Mutating a nanobody against a DUF4406 protein

A valine at the start of a helix lies amid the nanobody's site on this target, a DUF4406 domain-containing protein from Planctomycetota. Around it, helices and loops mix hydrophobic side chains with polar and acidic ones.

Target sequence: MRKRVYISGPLTSSGNVRENLEAAMGAARALIEAGFAPFCPHLTYHVDPGEDIPHSTWMEIELPWVSVADGVLLLPGESVGADIECEHARQLGIPVFNSVADLVDHFTLKSAAA

Starting nanobody: QVQLQESGGGLVQAGGSLRLSCAASGTIRRIDVMGWYRQAPGKERELVAGIISGGATFYADSVKGRFTISRDNAKNTVYLQMNSLKPEDTAVYYCAVESRYGRDPSERGHYWGQGTQVTVSS

Structure prediction before any mutation:
Amino acid sequence: MRKRVYISGPLTSSGNVRENLEAAMGAARALIEAGFAPFCPHLTYHVDPGEDIPHSTWMEIELPWVSVADGVLLLPGESVGADIECEHARQLGIPVFNSVADLVDHFTLKSAAA
Amino acid sequence: QVQLQESGGGLVQAGGSLRLSCAASGTIRRIDVMGWYRQAPGKERELVAGIISGGATFYADSVKGRFTISRDNAKNTVYLQMNSLKPEDTAVYYCAVESRYGRDPSERGHYWGQGTQVTVSS
Repeated sequence: MRKRVYISGPLTSSGNVRENLEAAMGAARALIEAGFAPFCPHLTYHVDPGEDIPHSTWMEIELPWVSVADGVLLLPGESVGADIECEHARQLGIPVFNSVADLVDHFTLKSAAA
Repeated sequence: QVQLQESGGGLVQAGGSLRLSCAASGTIRRIDVMGWYRQAPGKERELVAGIISGGATFYADSVKGRFTISRDNAKNTVYLQMNSLKPEDTAVYYCAVESRYGRDPSERGHYWGQGTQVTVSS
């Protein structure tokens, strides 16, 4: 069964929304091609075009998904939301990675050593 | 534009307490996610505590049980109660807020305060 990877990073909090979406979708594609099961919460941007759902509600939705992930991929950029997600993951013993390469190496090496 | 004003920092003896405040003003429509960060000399800025508007709170392991984050929605203010302070807690403390919302990009984003110095002497 594919390892679950939560993609954490800025969407609207810093930088350009379009660039942030493109970075997250690119990371999701790279994870799919590497044999993982990514969760890309950035795509929820398209669920709420009127921007009526509060950020805190999105956090309440997203944090349970962090809790069931095998790993978190943290994308570059400033985000209080992403920092909270990463701290939540760390306290659950879920590893946080700053690159797809490091994430792949971690799970490949761990699997081979077993 | 969002402006954040931190206050409550200062010099305190180890074992003491301080309460930091972060008052938000300006064109704030929704401040749903707030955090306190700190940066000690020669270290990277780190999240200390976070709060979301539903009341859920998050703490770094190094401060859990000693620090409490809270908010007062009527005053548009976030607090950090720091108890049992240690010399290791010495840092500049920053308030950060972010909003996902607003049709205008100037109403969205990630905002920092100017910081308040906390110094804990042994």

Numbering runs sequentially along each chain and follows no antibody scheme, and that valine is target V80. Every structure and effect here comes from computational prediction, and none is measured. Each mutant is built on the working design, the best binder so far.

Q: Binder G35 in CDR1 and A96 in CDR3 only graze target V80, while the backbone of Y59 in CDR2 hydrogen-bonds to target Q91. What do G35S, Y59N and A96Y do?

A: They are predicted to impair binding severely, and the starting design stays. No reliable pose emerges. Crowding near target V80 is plausible, since both small residues grow.

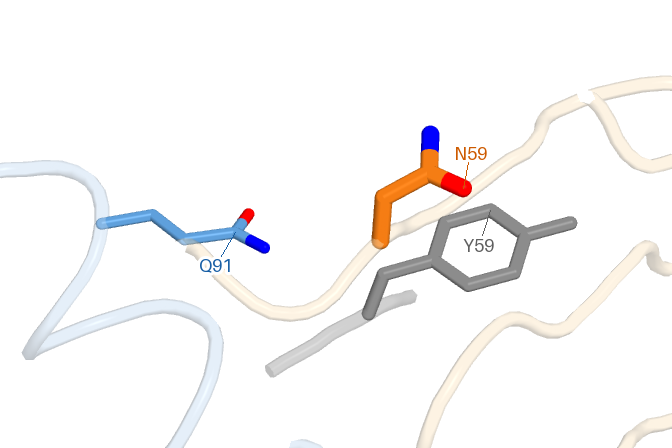
Y59N beside target Q91, with the old side chain gray, the new one orange and the target's residues blue. In every panel, a dashed line is a polar contact in that particular model; the description keeps to bonds found in a majority of the models.

Q: Binder D32 in CDR1 hydrogen-bonds to the backbone of target H55 and rests on S56. In CDR2, I51 brushes target I84, and F58 lies against target L63 and I84. How do D32S, I51V and F58N fare?

A: This mutant comes out far behind in the prediction. It cannot be placed with confidence, so no contacts show which mutation matters.

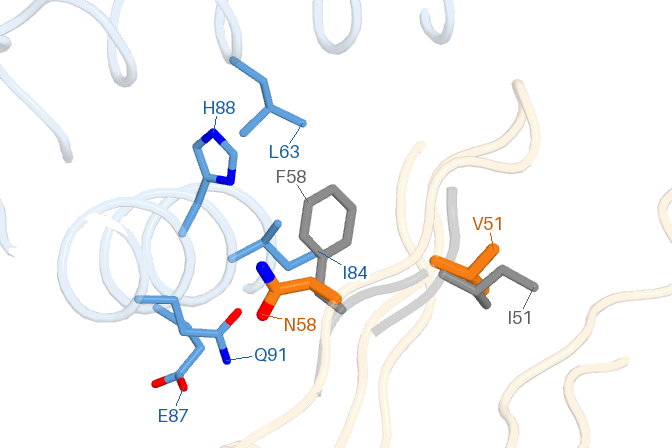
F58N and I51V with target L63, I84, E87, H88 and Q91.

Q: Binder V33 in CDR1 sits against target H55 and V80. What if V33A joins I51V, near target I84, and Y59N, beside target Q91?

A: Predicted affinity decreases. Binder A33 still reaches target V80 but loses H55, and binder R100 loses its hydrogen bond to target T44. Positions 51 and 59 keep their contacts, which suggests that the shorter side chain at 33 is the costly change.

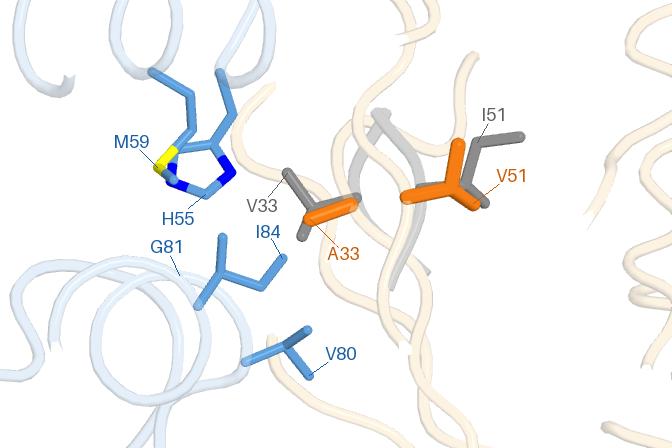
V33A and I51V with target H55, M59, V80, G81 and I84.

Q: Binder G35 skims target V80, and G54 in CDR2 skims target S56 and E60. What follows from G35D and G54T?

A: The pair is predicted to be strongly deleterious, and it yields no dependable complex. Aspartate would put bulk and charge beside a hydrophobic valine, though losing either glycine could also strain the backbone.

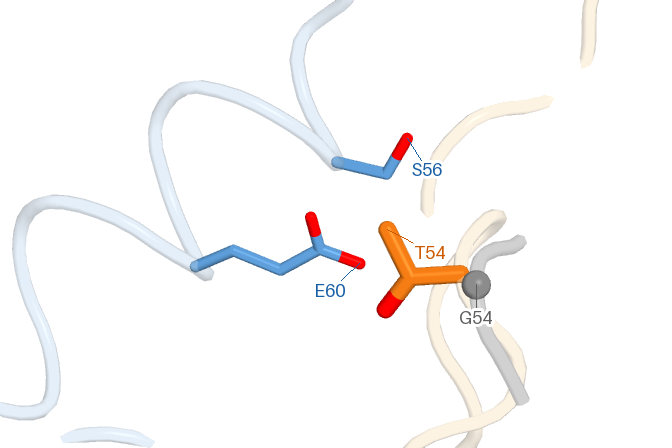
G54T, overlaid on the parent design's pose, with target S56 and E60.

Q: Binder I31 in CDR1, A56 in CDR2 and P105 in CDR3 have no lasting contact with the target. Do I31F, A56W and P105H make a difference?

A: They are predicted to improve binding, and all three enter the working design. Binder W56 now lies on target L63, I84 and H88, while binder F58 moves from target L63 and I84 to E87 and Q91. The broad tryptophan ring suits this largely hydrophobic patch between helices. Binder F31 and H105 still make no steady contact, so the ring is a plausible explanation, but it is not tested alone.

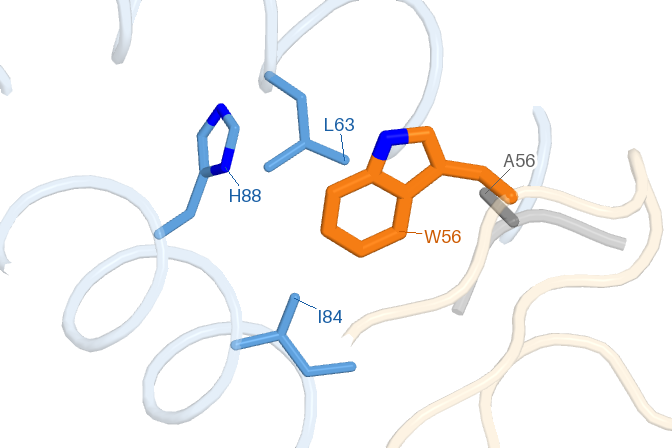
A56W with target L63, I84 and H88.

Q: In CDR3 of this working design, E98 hydrogen-bonds to target S79 and the backbone of V80 and G81. Binder R100 leans on target L11, H55 and W58, hydrogen-bonds to T44 and forms a salt bridge with E62. What happens with E98L and R100V?

A: Predicted affinity decreases sharply, and the binder's placement becomes uncertain. Neither new side chain can form hydrogen bonds or salt bridges, so the loss of polar anchors is a likely cause.

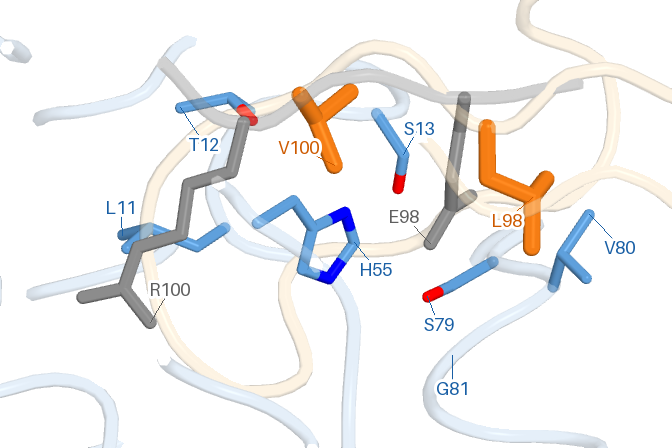
E98L and R100V, overlaid on the parent design's pose, with target L11, T12, S13, H55, S79, V80 and G81.

Q: Binder I52 in CDR2 contacts target M59 and E60, and binder W56 covers target L63, I84 and H88. Where do I52D and W56Y lead?

A: The mutant comes out behind in the prediction. Binder D52 gives up the old contacts and hydrogen-bonds to target H55 and the S56 backbone, while Y56 retains only target L63. Binder E98 also loses its bonds to target S79 and G81. The new polar contacts apparently fail to repay these losses.

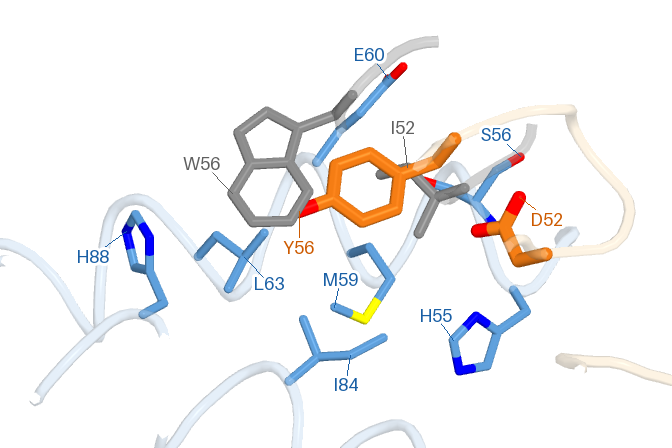
I52D and W56Y with target H55, S56, M59, E60, L63, I84 and H88.

Q: Binder D32 engages target H55 and S56, G35 just reaches target V80, and the Y59 backbone bonds to target Q91. What is the effect of D32Q, G35R and Y59E?

A: Together they are predicted to impair binding greatly, with no trustworthy pose to inspect. A long, charged arginine may fit poorly beside target V80, although the other mutations could contribute.

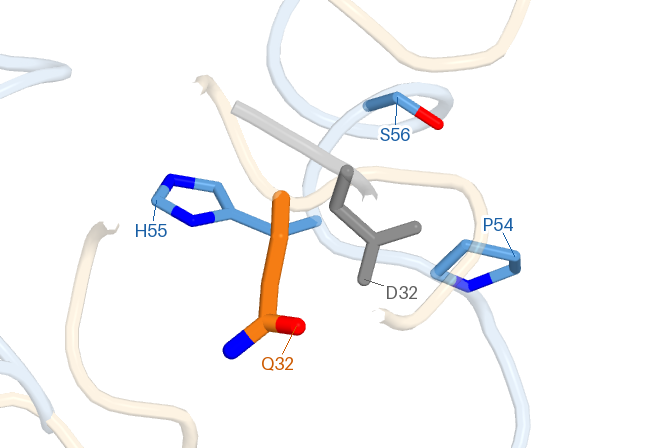
D32Q, overlaid on the parent design's pose, with target P54, H55 and S56.

Q: What about G35W, at the glycine bordering target V80, with W56F, at the ring covering target L63, I84 and H88?

A: The combination is predicted to be highly deleterious, and no convincing complex forms. It may add too much bulk at binder position 35 while removing useful surface at 56.

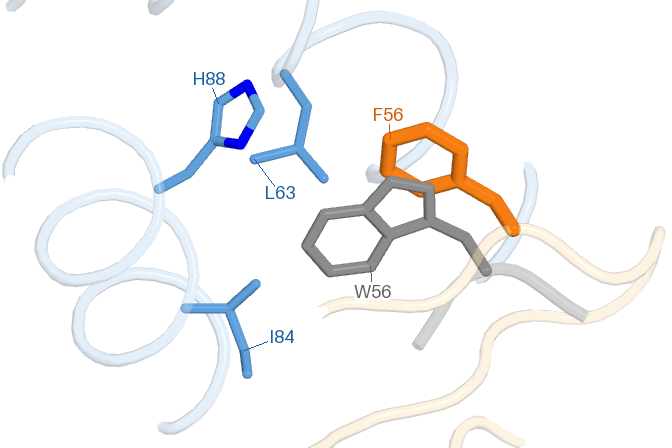
W56F with target L63, I84 and H88.

Q: Within CDR1, R30 rests on target P54, D32 meets target H55 and S56, and G35 grazes target V80. How does the binder respond to R30K, D32S and G35P?

A: Predicted affinity decreases, though a pose survives. Binder K30 and S32 make no steady contact, and P35 settles on target V80 as binder V33 leaves it. Hydrogen bonds from binder D61 to target Q91 and from binder W112 to target E78 also disappear. Compact proline seems to fit at 35, perhaps at its neighbours' expense.

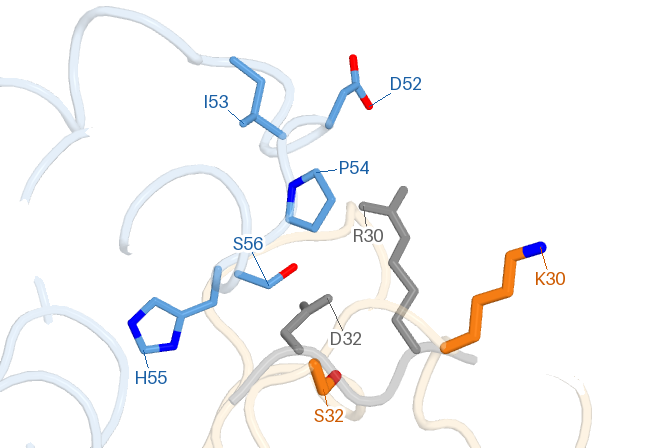
R30K and D32S with target D52, I53, P54, H55 and S56.

Q: Binder I52 lies against target M59 and E60, and binder E98 bonds to target S79, V80 and G81. What do I52E and E98Y bring?

A: A large decrease in predicted affinity follows, and the pose is unresolved. Glutamate at 52 might repel target E60, while tyrosine at 98 probably cannot reproduce the way a carboxylate accepts backbone hydrogen bonds at the start of a helix.

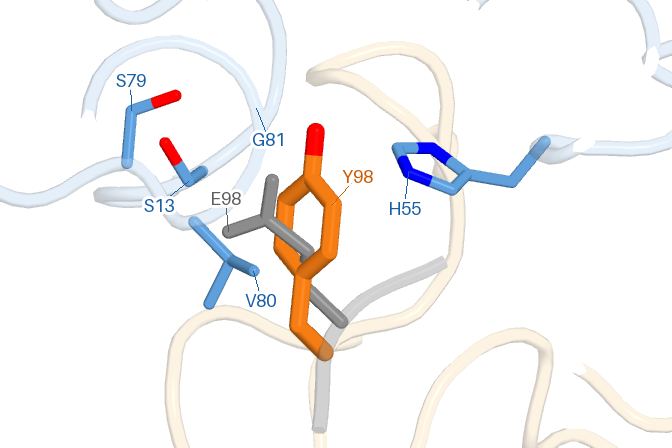
E98Y with target S13, H55, S79, V80 and G81.

Q: In CDR3, R100 reaches target L11, T44, H55, W58 and E62. Binder H105 has no stable partner, and G109 brushes target T12 and S13. How do R100N, H105K and G109Q compare?

A: They are predicted to be deleterious. The pose shifts, binder N100 and K105 make only glancing contacts, and Q109 makes no steady one. Binder R108 also loses its salt bridge to target E51. Asparagine is probably too short to fill the space arginine occupied, and it lacks the charge.

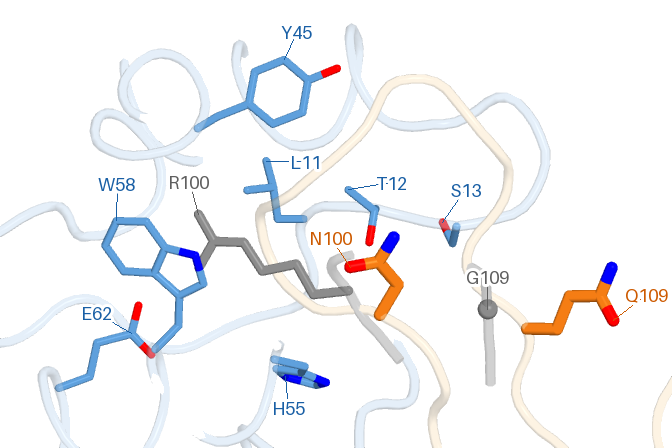
R100N and G109Q with target L11, T12, S13, Y45, H55, W58 and E62.

Q: Binder R108 in CDR3 touches target T12 and pairs with E51, G109 skims target T12 and S13, and W56 spans target L63, I84 and H88. What comes of W56Y, R108D and G109N?

A: This set is predicted to impair binding. Binder Y56 again holds only target L63, D108 loses contact altogether, and N109 merely grazes target S13. Reduced aromatic coverage and the missing salt bridge could both contribute.

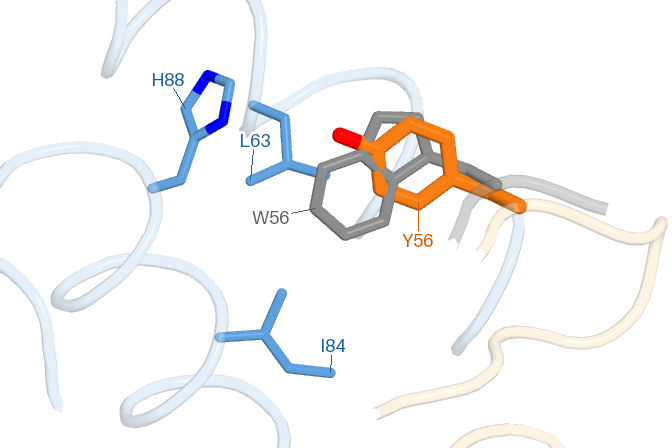
W56Y with target L63, I84 and H88.

Q: Binder F58 rests on target E87 and Q91, and H110 in CDR3 rests on target S13, E78 and S79. What do F58N and H110L do?

A: Predicted affinity increases greatly, and both mutations join the working design. Binder N58 hydrogen-bonds to the backbone of target I84 and still touches E87. Binder L110 lies against target S13 and E78, with a backbone-to-backbone bond to S13. Elsewhere, binder Y101 gains contact with target D52, and binder R103 forms a salt bridge with it.

F58N also appears in an earlier mutant that falls far behind. Perhaps binder W56, by covering target L63 and I84, now frees position 58 for a polar role, but the accompanying mutations differ too.

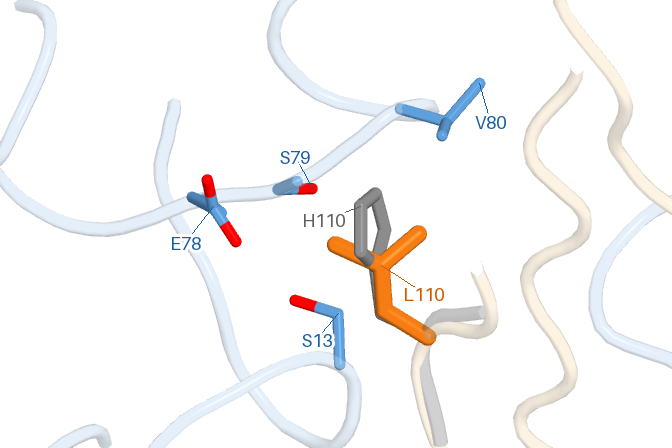
H110L with target S13, E78, S79 and V80.

Q: Binder G35 still borders target V80, and W56 still covers target L63, I84 and H88. How do G35I and W56T fare?

A: They come out far behind in the prediction, without a credible pose. Branched isoleucine may crowd target V80, and threonine is probably too small to span the tryptophan's patch.

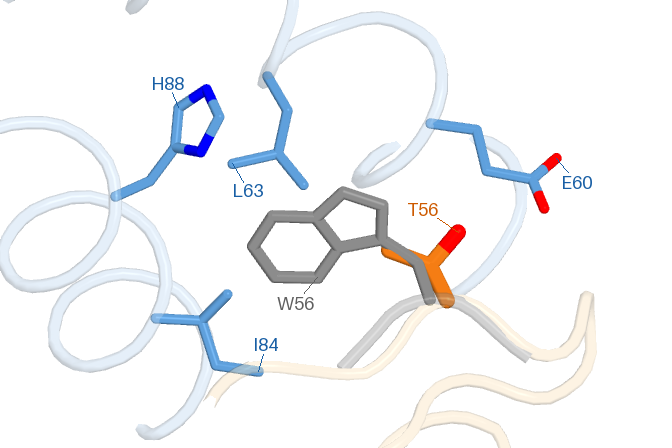
W56T with target E60, L63, I84 and H88.

Q: The binder's Y59 backbone bonds to target Q91, R100 now lies against target L11, H55 and W58, and G102 in CDR3 brushes target E51. What results from Y59R, R100K and G102R?

A: They are predicted to be beneficial, and all three are kept. Binder R102 nestles against target L11, Y45 and W58, hydrogen-bonds to T44 and D52, and forms a salt bridge with D48. Binder K100 rests on target P54 and bonds backbone to backbone with H55, while binder R103 gains hydrogen bonds to target Y45. Binder R59 preserves the backbone bond to target Q91. The arginine at 102 appears to inherit and extend the role of the one at 100, although no mutant separates these changes.

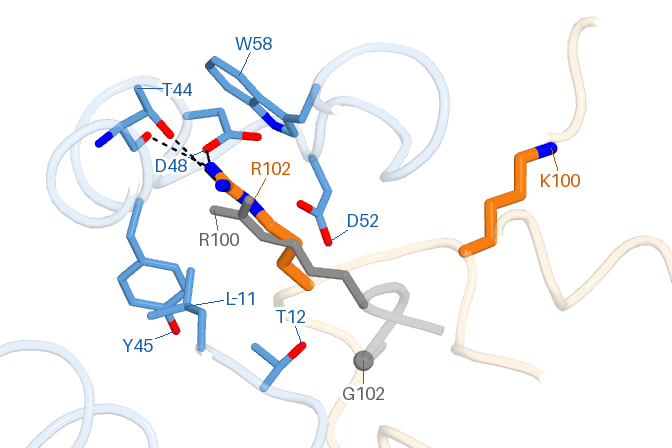
R100K and G102R, with the parent overlaid on the mutant's pose, beside target L11, T12, T44, Y45, D48, D52 and W58.

This last mutant is the best design overall and comes out far ahead of the start in the prediction, with a confidently modelled interface. It carries I31F, A56W, F58N, Y59R, R100K, G102R, P105H and H110L.

Final nanobody: QVQLQESGGGLVQAGGSLRLSCAASGTIRRFDVMGWYRQAPGKERELVAGIISGGWTNRADSVKGRFTISRDNAKNTVYLQMNSLKPEDTAVYYCAVESKYRRDHSERGLYWGQGTQVTVSS

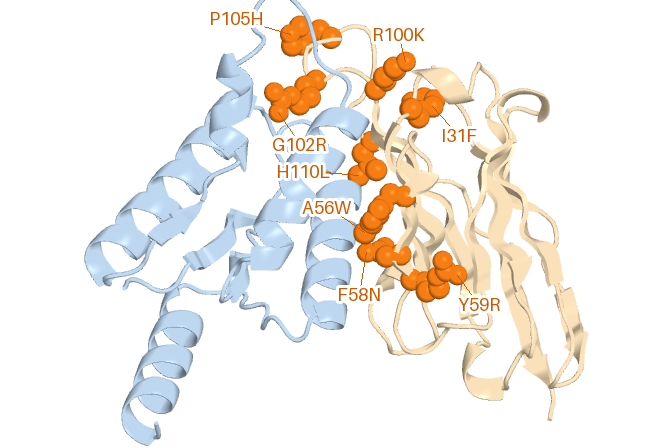
The whole final complex, with the target pale blue, the binder pale orange and side chains that differ from the start as orange spheres.

Because the mutations come in groups, the preference at each position is an inference. On the target's helices, the predictions favor hydrophobic cover: tryptophan at binder position 56 over target L63, I84 and H88, isoleucine at 52 on target M59, and valine at 33 against target H55 and V80. With that tryptophan present, they favor asparagine at 58 together with leucine at 110. Binder framework residues Y37, R45, L47 and W112 add contacts along target E78 to I84, but are never varied.

The favored polar anchors are aspartate at binder position 32 beside target S56, glutamate at 98 on the backbone of target V80 and G81, and a CDR3 arginine reaching target L11, T44 and W58, placed in the best design at 102 with lysine at 100. Position 59 binds through its backbone and seems less demanding. The predictions argue against replacing the binder's glycine at 35, shrinking the ring at 56, putting an acid at 52 or 108, or trading glutamate at 98 for a hydrophobic or aromatic side chain.